The starting design is a nanobody that sits against a LexA family transcriptional regulator from an unclassified Flavobacterium, mainly through its CDR3 loop and nearby framework.

Target: MQDKNIQNATDVIARLKEVLKIRKDIQLAEFLNVRPNTISTWKKRNTLDYDALIRICDLYELDLNEILLGKNRMAGLSSETPLLKREVLFQYTAGTDRGALMEGTTRYNFPFISTEQSMAFQVVGNNMFPVIEENTFVICEKTFLYDVRENWLVVVVSKQKGMFVNRIAGNPGHMGELVLTNENKRYNDIRLLFTEIDEIWRIIGILSYDIRSEEQVSDTAPSQQTLADVK

Starting nanobody: QVQLVESGGGLVQAGDSLRLSCAASGRTYDIYDLGWFRQAPGKERERVASIEWEDPSTDYADSVKGRFTISRDNAKRTLYLQMNTLKPEDTAVYYCAALLGVFLMYWGQGTQVTVSS

In silico complex, binder last:
């Protein structure tokens, strides 16, 4: 039984042919192991053999939502979020060759992110432990200095001073500066003049991506670094 | 807390070689990445080469690949840039930069390289 609101069979067949790189219906019929006129019958009756479609999509690892509905399951989010791993953070912070850097950066659709101005940064350093752990990603929305509020978690980028993953302290903007605090008490407060700040991002989520987070032993121990932290 | 001092710049002819040095002093135990940047008159600062501290992986701008080599000597706390087959378009102020583990950035004051044709 087929829901008449699901999809036009001609469109589904067209998408399947495109993904399989098949030009003719007879070639598709051979793939599906059906008679040559079965495809035209499906188009005419607006019907599909869903068991056959599922088998082919499973066999060739095709996305059923793309084929049946014309949708990527992650499609419909308002933005694709660039993900900046530690390897590119030096160049990003320095502000050089941003066009080339961003062109080469992998983008992801994170669930529950609906803003067009988003970024994910890999956390380098242990200064926000235990709230934000090293090697996790902070998912951020673009913000502006005049909009920031006390106690926000932020990423601040300064070409002169570095990249800071911190909490906003006290009275933001007092005397033209931003005071940033660390959750790890080993680290001192940071003071940045507004003129030193090139970008500021509000952290809205944290994603742990490190599946190998075991602490490494000293250089004098037998090698156990085959399970080392992702660096 | 970290100071970077570049040296080795100067006036040279096209085709010549130069070696730039960047001496790091102060609290250098936390350096994560090192790099060379340059800024030509009337242009934006651009990355030339970078090197990671723990894993000596290097990266180069396309315009210098095969001609420039970045290296470091951890015992001397010094970063180097070997510049071969210099061209007039390499004329710029060259800056050394360091990124520390909690992502503090430090810049040197720069050294002038001028390549005449």
């Amino acid at each position: 039984m087929q829901d008449k609101n699901i999809q036009n069979a001609t469109d589904v067949i067209a998408r399947l042919k495109e993904v399989l790189k098949i030009r003719k219906d007879i070639q598709l019929a051979e793939f599906l192991n059906v008679r040559p006129n079965t495809i035209s019958t499906w188009k005419k009756r607006n019907t599909l053999d869903y068991d056959a479609l599922i088998r082919i999509c499973d066999l060739y690892e095709l996305d059923l939502n793309e084929i049946l509905l014309g949708k990527n399951r992650m499609a419909g989010l308002s933005s694709e979020t660039p993900l900046l791993k530690r390897e590119v953070l030096f160049q990003y912070t320095a502000g050089t060759d941003r066009g080339a850097l961003m062109e080469g950066t992998t983008r992801y659709n994170f669930p529950f992110i609906s803003t067009e101005q988003s970024m994910a940064f890999q956390v380098v350093g242990n200064n926000m432990f235990p709230v934000i752990e090293e090697n996790t990603f902070v998912i951020c929305e673009k913000t502006f200095l005049y909009d920031v509020r006390e106690n926000w978690l932020v990423v601040v980028v300064s070409k002169q001073k570095g990249m800071f993953v911190n909490r906003i302290a006290g009275n933001p903007g007092h005397m033209g500066e931003l005071v940033l605090t660390n959750e790890n008490k080993r680290y001192n407060d940071i003071r940045l003049l507004f003129t030193e700040i090139d970008e500021i991002w509000r952290i809205i989520g944290i994603l742990s991506y490190d599946i190998r987070s075991e602490e490494q032993v000293s250089d004098t121990a037998p090698s156990q670094q085959t399970l080392a932290d992702v660096k | 807390q970290v100071q970077l001092v570049e040296s080795g710049g100067g006036l040279v002819q096209a085709g010549d070689s130069l070696r730039l040095s960047c001496a790091a002093s102060g609290r250098t135990y936390d350096i994560y990445d090192l790099g060379w940047f340059r800024q030509a008159p009337g242009k934006e600062r651009e990355r030339v080469a970078s090197i990671e501290w723990e894993d000596p992986s290097t990266d180069y701008a396309d315009s210098v690949k095969g001609r420039f080599t970045i290296s470091r000597d951890n015992a001397k706390r010094t970063l180097y840039l070997q510049m071969n087959t210099l061209k007039p378009e390499d004329t710029a102020v060259y800056y050394c930069a360091a990124l520390l583990g909690v992502f503090l950035m430090y810049w040197g004051q720069g050294t002038q390289v001028t390549v005449s044709s």

Residues are numbered sequentially along each chain, not by an antibody scheme. The binder's Asp33, Phe37, Ala97, Leu99 and Met105 surround Phe90 on a target helix, while CDR3 forms backbone hydrogen bonds with a target strand at Lys161 and Met163. All structures and outcomes here are computed predictions, with no measurements behind them.

## Candidate 1: Y32D, L99Y, F103Y

Binder Tyr32 touches target Arg86 and Val124, Leu99 meets target Phe90, and Phe103 contacts target Leu89, Val124 and Met163. Would Y32D, L99Y and F103Y make binding worse or better?

Prediction: Far worse.

No reliable pose emerges, so the cause is unclear. The starting design remains the current lead.

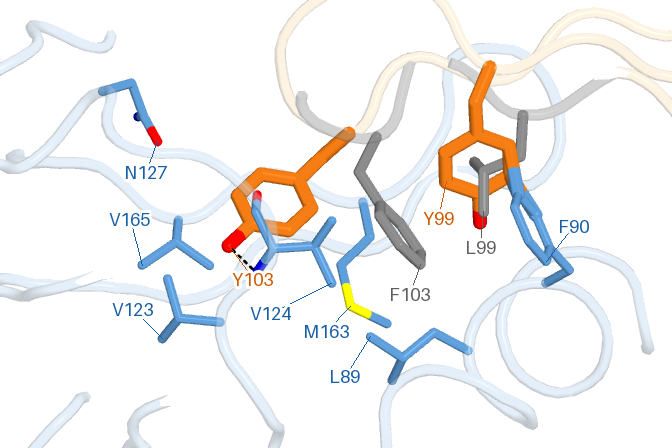
F103Y and L99Y near target Leu89, Phe90, Val124 and Met163, with old side chains gray, new ones orange and target residues blue. In every panel, a dashed line is a polar contact in that particular model; the description keeps to bonds found in a majority of the models.

## Candidate 2: D33Y

Binder Asp33, in CDR1, rests against target Phe90. Which binds more strongly, D33Y or the current lead?

Prediction: The current lead.

The candidate's placement is uncertain. A bulky ring may suit this spot less well than a short side chain.

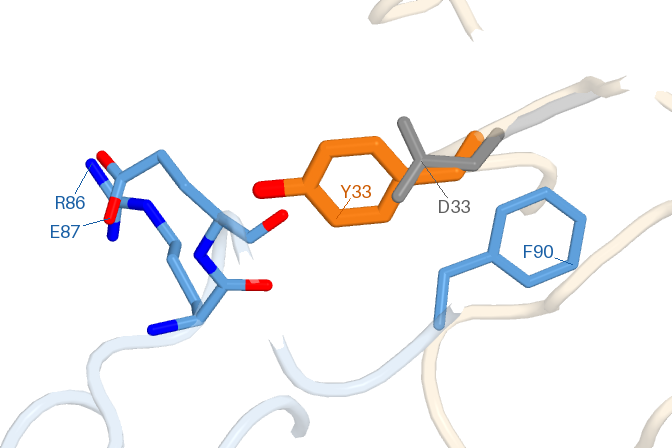
D33Y beside target Arg86, Glu87 and Phe90.

## Candidate 3: D33T, S50I, M105H

Binder Asp33 contacts target Phe90, which Ser50 in CDR2 only grazes. Binder Met105 lies against target Phe90, Thr93, Ala94 and Lys161. Would D33T, S50I and M105H be a step backward?

Prediction: Yes, binding worsens.

There is no dependable pose. Polar histidine may fit methionine's largely nonpolar site poorly, but any of the three mutations could contribute.

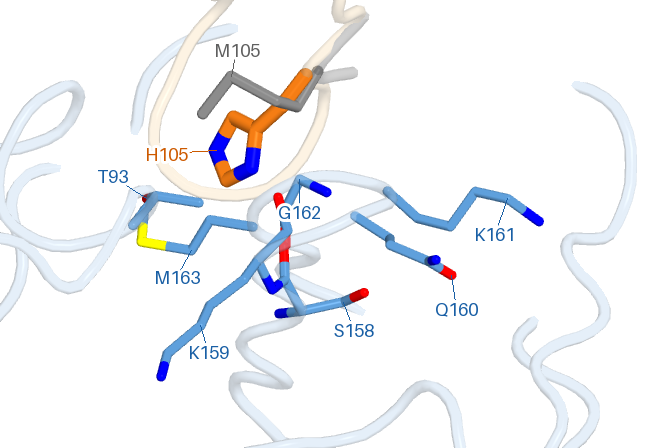
M105H, overlaid on the earlier pose, near target Thr93, Lys161 and Met163.

## Candidate 4: L34A, L99F, F103W

Binder Leu34, in CDR1, skims target Phe90. Leu99 presses on that ring, and Phe103 meets target Leu89, Val124 and Met163. Would L34A, L99F and F103W hurt or help?

Prediction: They help greatly, and all three enter the current lead.

Binder Phe99 now reaches target Leu89 and Thr93 as well as Phe90. Trp103 lies against target Val124, hydrogen-bonds to its backbone and keeps the backbone bond to target Met163. Broader helix coverage and the added bond plausibly help, though no mutation can be credited alone.

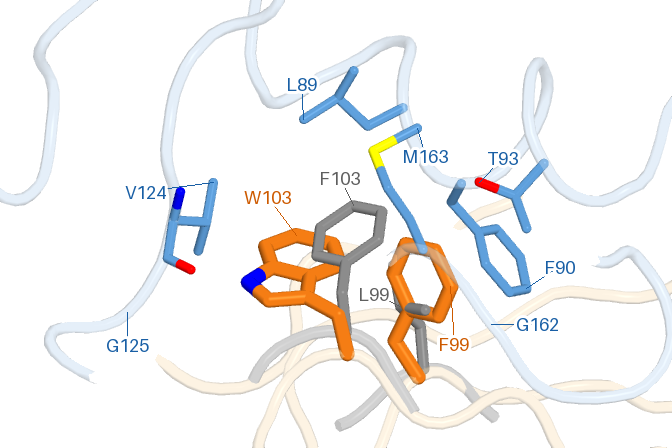
F103W and L99F among target Leu89, Phe90, Thr93, Val124 and Met163.

## Candidate 5: M105W

Binder Met105 bridges the target's helix and its strand residue Lys161. How does M105W rank against the current lead?

Prediction: The lead binds far more strongly.

The candidate cannot be placed with confidence. Tryptophan's rigid double ring probably fits badly where a slender, flexible chain lay.

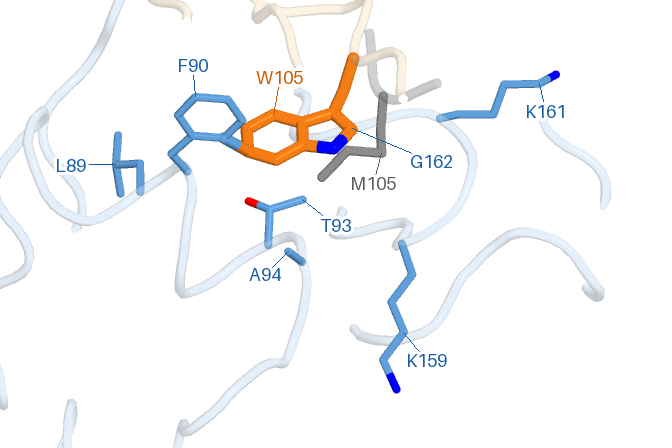
M105W near target Phe90, Thr93, Ala94 and Lys161.

## Candidate 6: Y32P, D33Q, G35D

In CDR1, Tyr32 now only brushes target Arg86. Asp33 contacts target Phe90, which Gly35 scarcely reaches. Would Y32P, D33Q and G35D set the binder back?

Prediction: Yes, severely.

No clear pose results. Proline restricts the backbone and aspartate adds charge where there was no side chain, so either might disturb the binding surface.

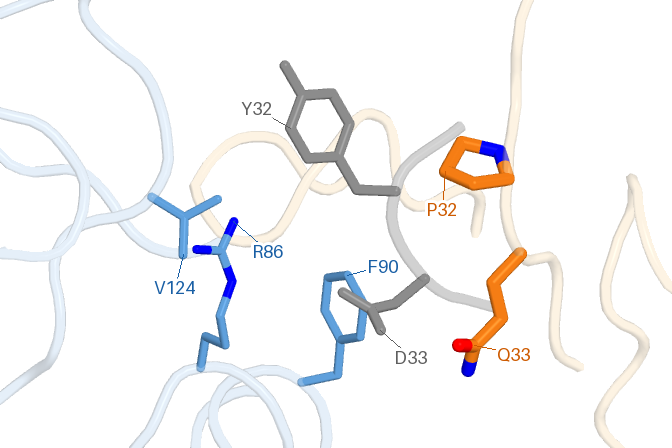
D33Q and Y32P near target Arg86, Phe90 and Val124.

## Candidate 7: W103Y

Binder Trp103 touches target Val124 and hydrogen-bonds to its backbone. Would W103Y weaken or strengthen binding?

Prediction: Strengthen it. Tyr103 joins the current lead.

Tyrosine gives up that bond but leans on target Arg86 and hydrogen-bonds to it, keeping the Val124 contact and the backbone bond to target Met163. A ring tipped with a hydroxyl likely suits arginine, which offers both a flat surface and hydrogen-bond donors. Candidate 1 also carries Tyr103, so its loss probably reflects the accompanying residues.

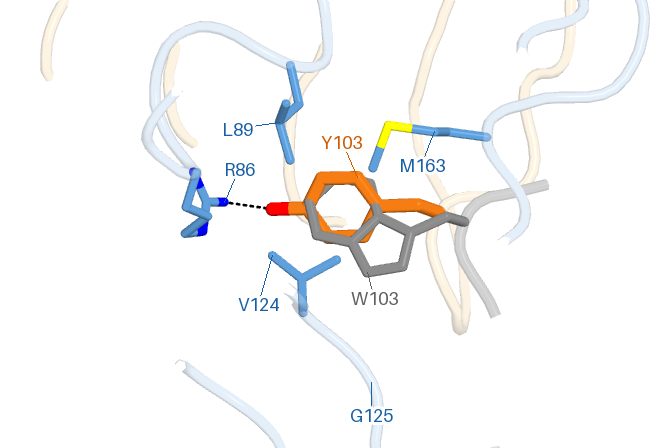
W103Y beside target Arg86, Val124 and Met163.

## Candidate 8: A34S

Binder Ala34 makes only glancing contact with target Phe90. Which holds the target more tightly, A34S or the current lead?

Prediction: The current lead.

Ser34 is just as marginal, and binder Tyr103 even gains packing against target Met163 and a hydrogen bond to target Val124's backbone. The contacts do not explain the loss.

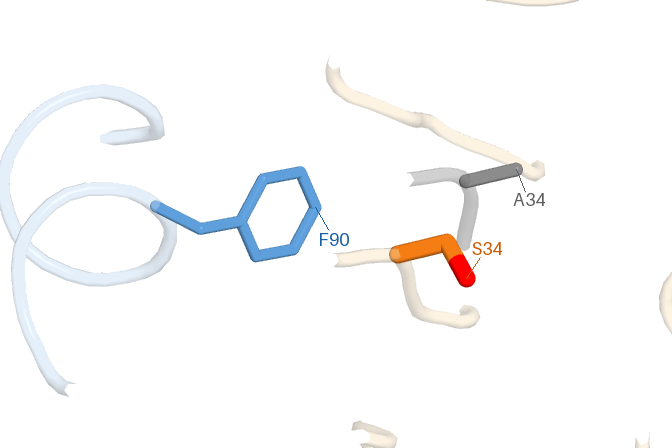
A34S near target Phe90.

## Candidate 9: S57R, D59V, M105F

In CDR2, Ser57 has no lasting target contact and Asp59 grazes target Gln91. Binder Met105 spans the target's helix and strand. Would S57R, D59V and M105F lose ground?

Prediction: Yes, a great deal.

The pose is unresolved. Another ring at position 105 is a plausible cause, though the CDR2 mutations may share the blame.

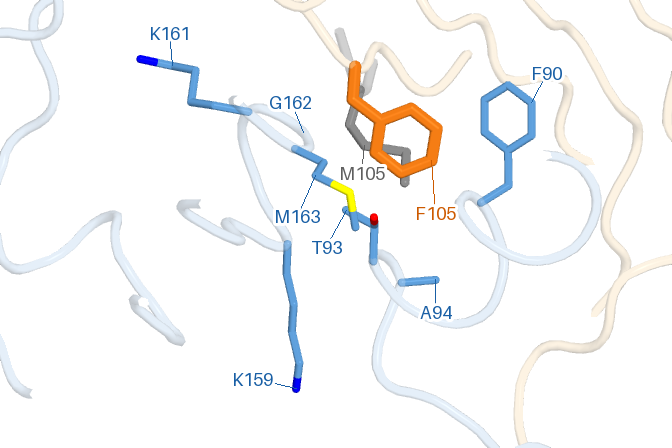
M105F near target Phe90, Thr93, Ala94 and Lys161.

## Candidate 10: A34H, S50G, L104R

Binder Ala34 skims target Phe90, Ser50 now rests against that ring, and Leu104 in CDR3 covers target Phe164. Would A34H, S50G and L104R leave binding worse or better?

Prediction: Far worse.

The nanobody adopts a different pose. Its Arg104 touches target Phe31 and hydrogen-bonds to that residue's backbone and to target Tyr60. His34 has no stable contact, and Gly50 brushes target Met175. These interactions apparently cannot replace the original hydrophobic fit.

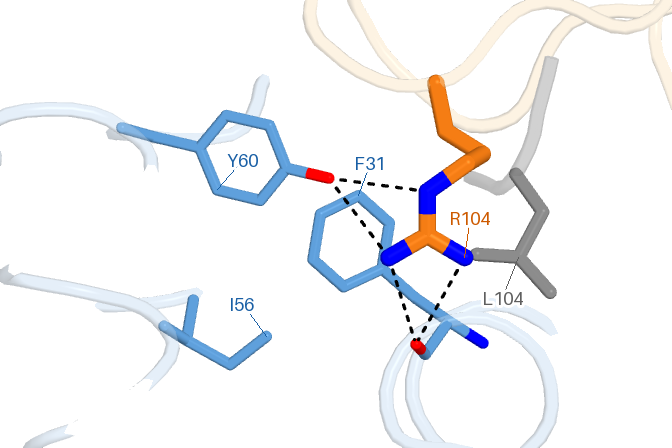
L104R near target Phe31, Ile56 and Tyr60, with the old binder overlaid on the new pose.

## Candidate 11: D33Y, A34M, D55S

Binder Asp33 meets target Phe90, Ala34 hardly does, and Asp55 in CDR2 has no regular target partner. Does the candidate with D33Y, A34M and D55S rank above or below the current lead?

Prediction: Below.

Tyr33 still contacts target Phe90, Met34 remains peripheral, and binder Tyr32 gains a hydrogen bond to target Arg86. The loss echoes D33Y alone, although the contacts offer no clear reason.

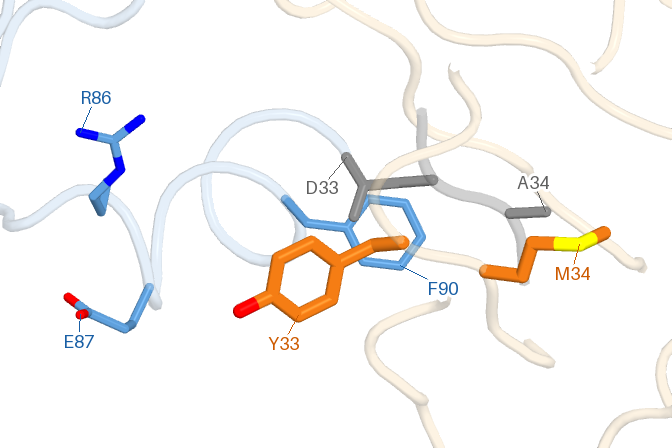
D33Y and A34M near target Arg86, Glu87 and Phe90.

## Candidate 12: Y32E, D33Y, E52S

In the current lead, Tyr32 has no persistent target contact, Asp33 touches target Phe90, and Glu52 in CDR2 grazes target Glu87. Would Y32E, D33Y and E52S be a step backward?

Prediction: Yes, binding weakens.

The pose shifts. Binder Glu32 forms a salt bridge with target Arg86, Tyr33 meets target Phe90, Ser52 loses contact, and Tyr103 adds packing against target Met163. The new charge pair may not offset replacing Asp33.

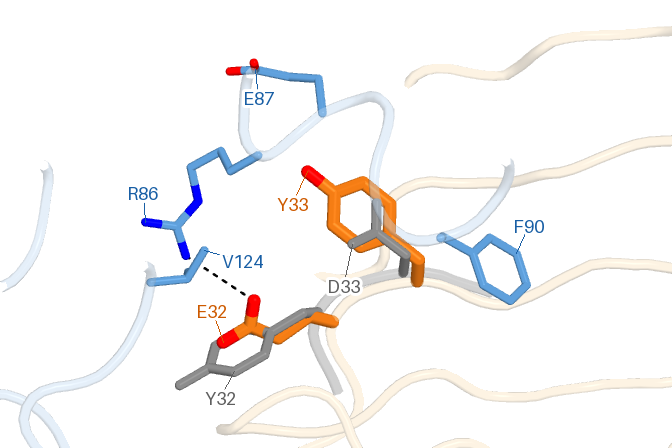
D33Y and Y32E near target Arg86, Glu87, Phe90 and Val124.

## Candidate 13: Y32E, S57R, A97T

Binder Tyr32 and Ser57 lack steady target partners, while Ala97 in CDR3 sits against target Phe90. Would Y32E, S57R and A97T hurt or help?

Prediction: They hurt greatly.

No trustworthy pose appears. Branched threonine may crowd target Phe90, but its effect is not isolated.

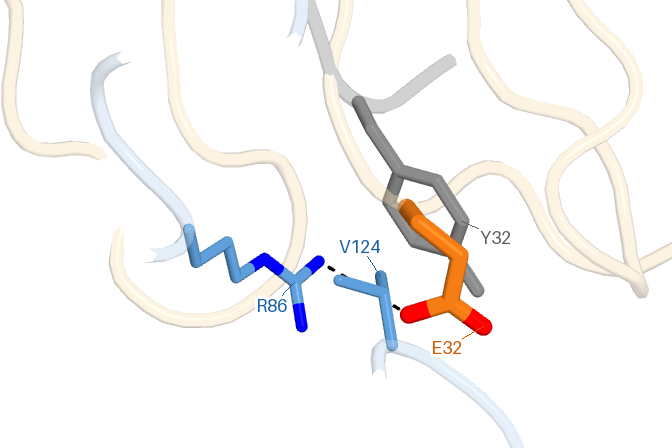
Y32E near target Arg86 and Val124.

## Candidate 14: M105L

Binder Met105 touches target Phe90, Thr93, Ala94 and Lys161. Which binds more strongly, M105L or the current lead?

Prediction: The lead, by a wide margin.

The candidate's placement is uncertain. Leucine is also hydrophobic but is shorter and branched. Together with the ring substitutions, this suggests that the site favors methionine's reach and flexibility.

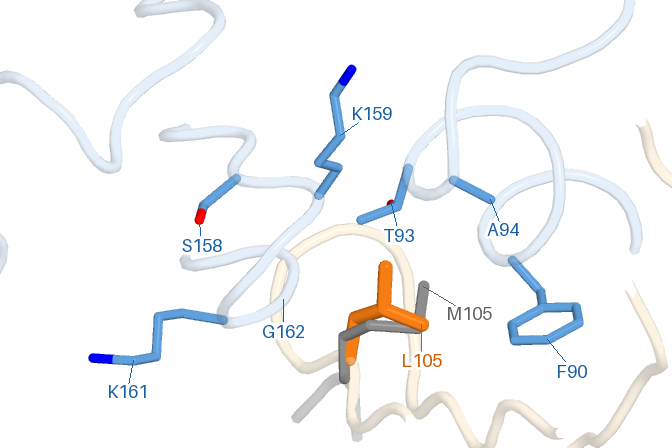
M105L, overlaid on the earlier pose, near target Phe90, Thr93, Ala94 and Lys161.

## Candidate 15: D33I, A97I, A98L

Binder Asp33 and Ala97 both contact target Phe90, while Ala98 only brushes it. Would D33I, A97I and A98L set the binder back?

Prediction: Yes, sharply.

No convincing pose is found. The larger side chains may overfill the space around target Phe90.

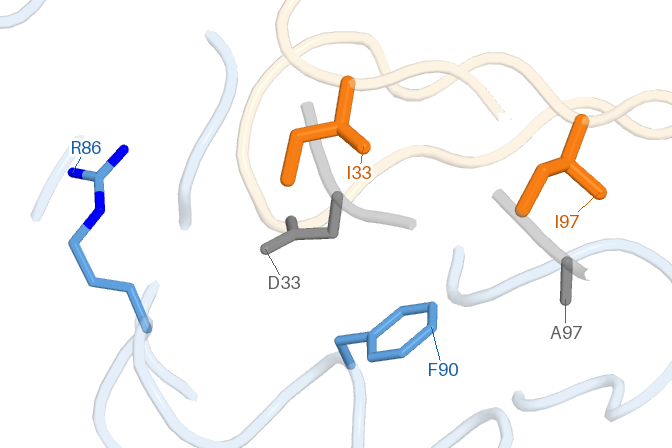
D33I and A97I near target Arg86 and Phe90.

## The final design

Candidate 7 is the best overall, carrying L34A, L99F and F103Y relative to the start. It is predicted to bind far better than the starting design, through a confidently modelled interface.

Final nanobody: QVQLVESGGGLVQAGDSLRLSCAASGRTYDIYDAGWFRQAPGKERERVASIEWEDPSTDYADSVKGRFTISRDNAKRTLYLQMNTLKPEDTAVYYCAAFLGVYLMYWGQGTQVTVSS

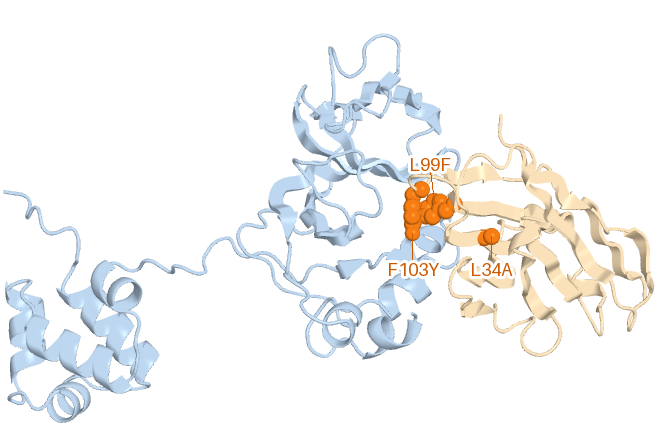
The final complex, with the target pale blue, the binder pale orange and side chains that differ from the start as orange spheres.

## What this target wants

The predictions favor a snug enclosure for target Phe90, built from binder Asp33, Phe37, Ser50, Ala97, Phe99 and Met105. Phe99 covers more of the helix than leucine, though its benefit is never isolated. At nearby binder position 34, alanine fares better than serine.

Along the target strand, they favor backbone pairing through binder positions 103 and 105, with tyrosine at 103 to engage target Arg86, flexible methionine at 105, and hydrophobic Leu104 against target Phe164. The framework completes the modelled interface: Arg47 forms a salt bridge with target Asp97, and Trp107 contacts target Ala94 and the backbone of target Lys159.

The predictions argue against rings or branching at binder position 105 and tyrosine at 33. Less certainly, since these mutations come in groups, they discourage bulk at 97 and charge at 104. An extra hydrogen bond or salt bridge does not guarantee stronger predicted binding, so preserve the fit around the helix and strand first.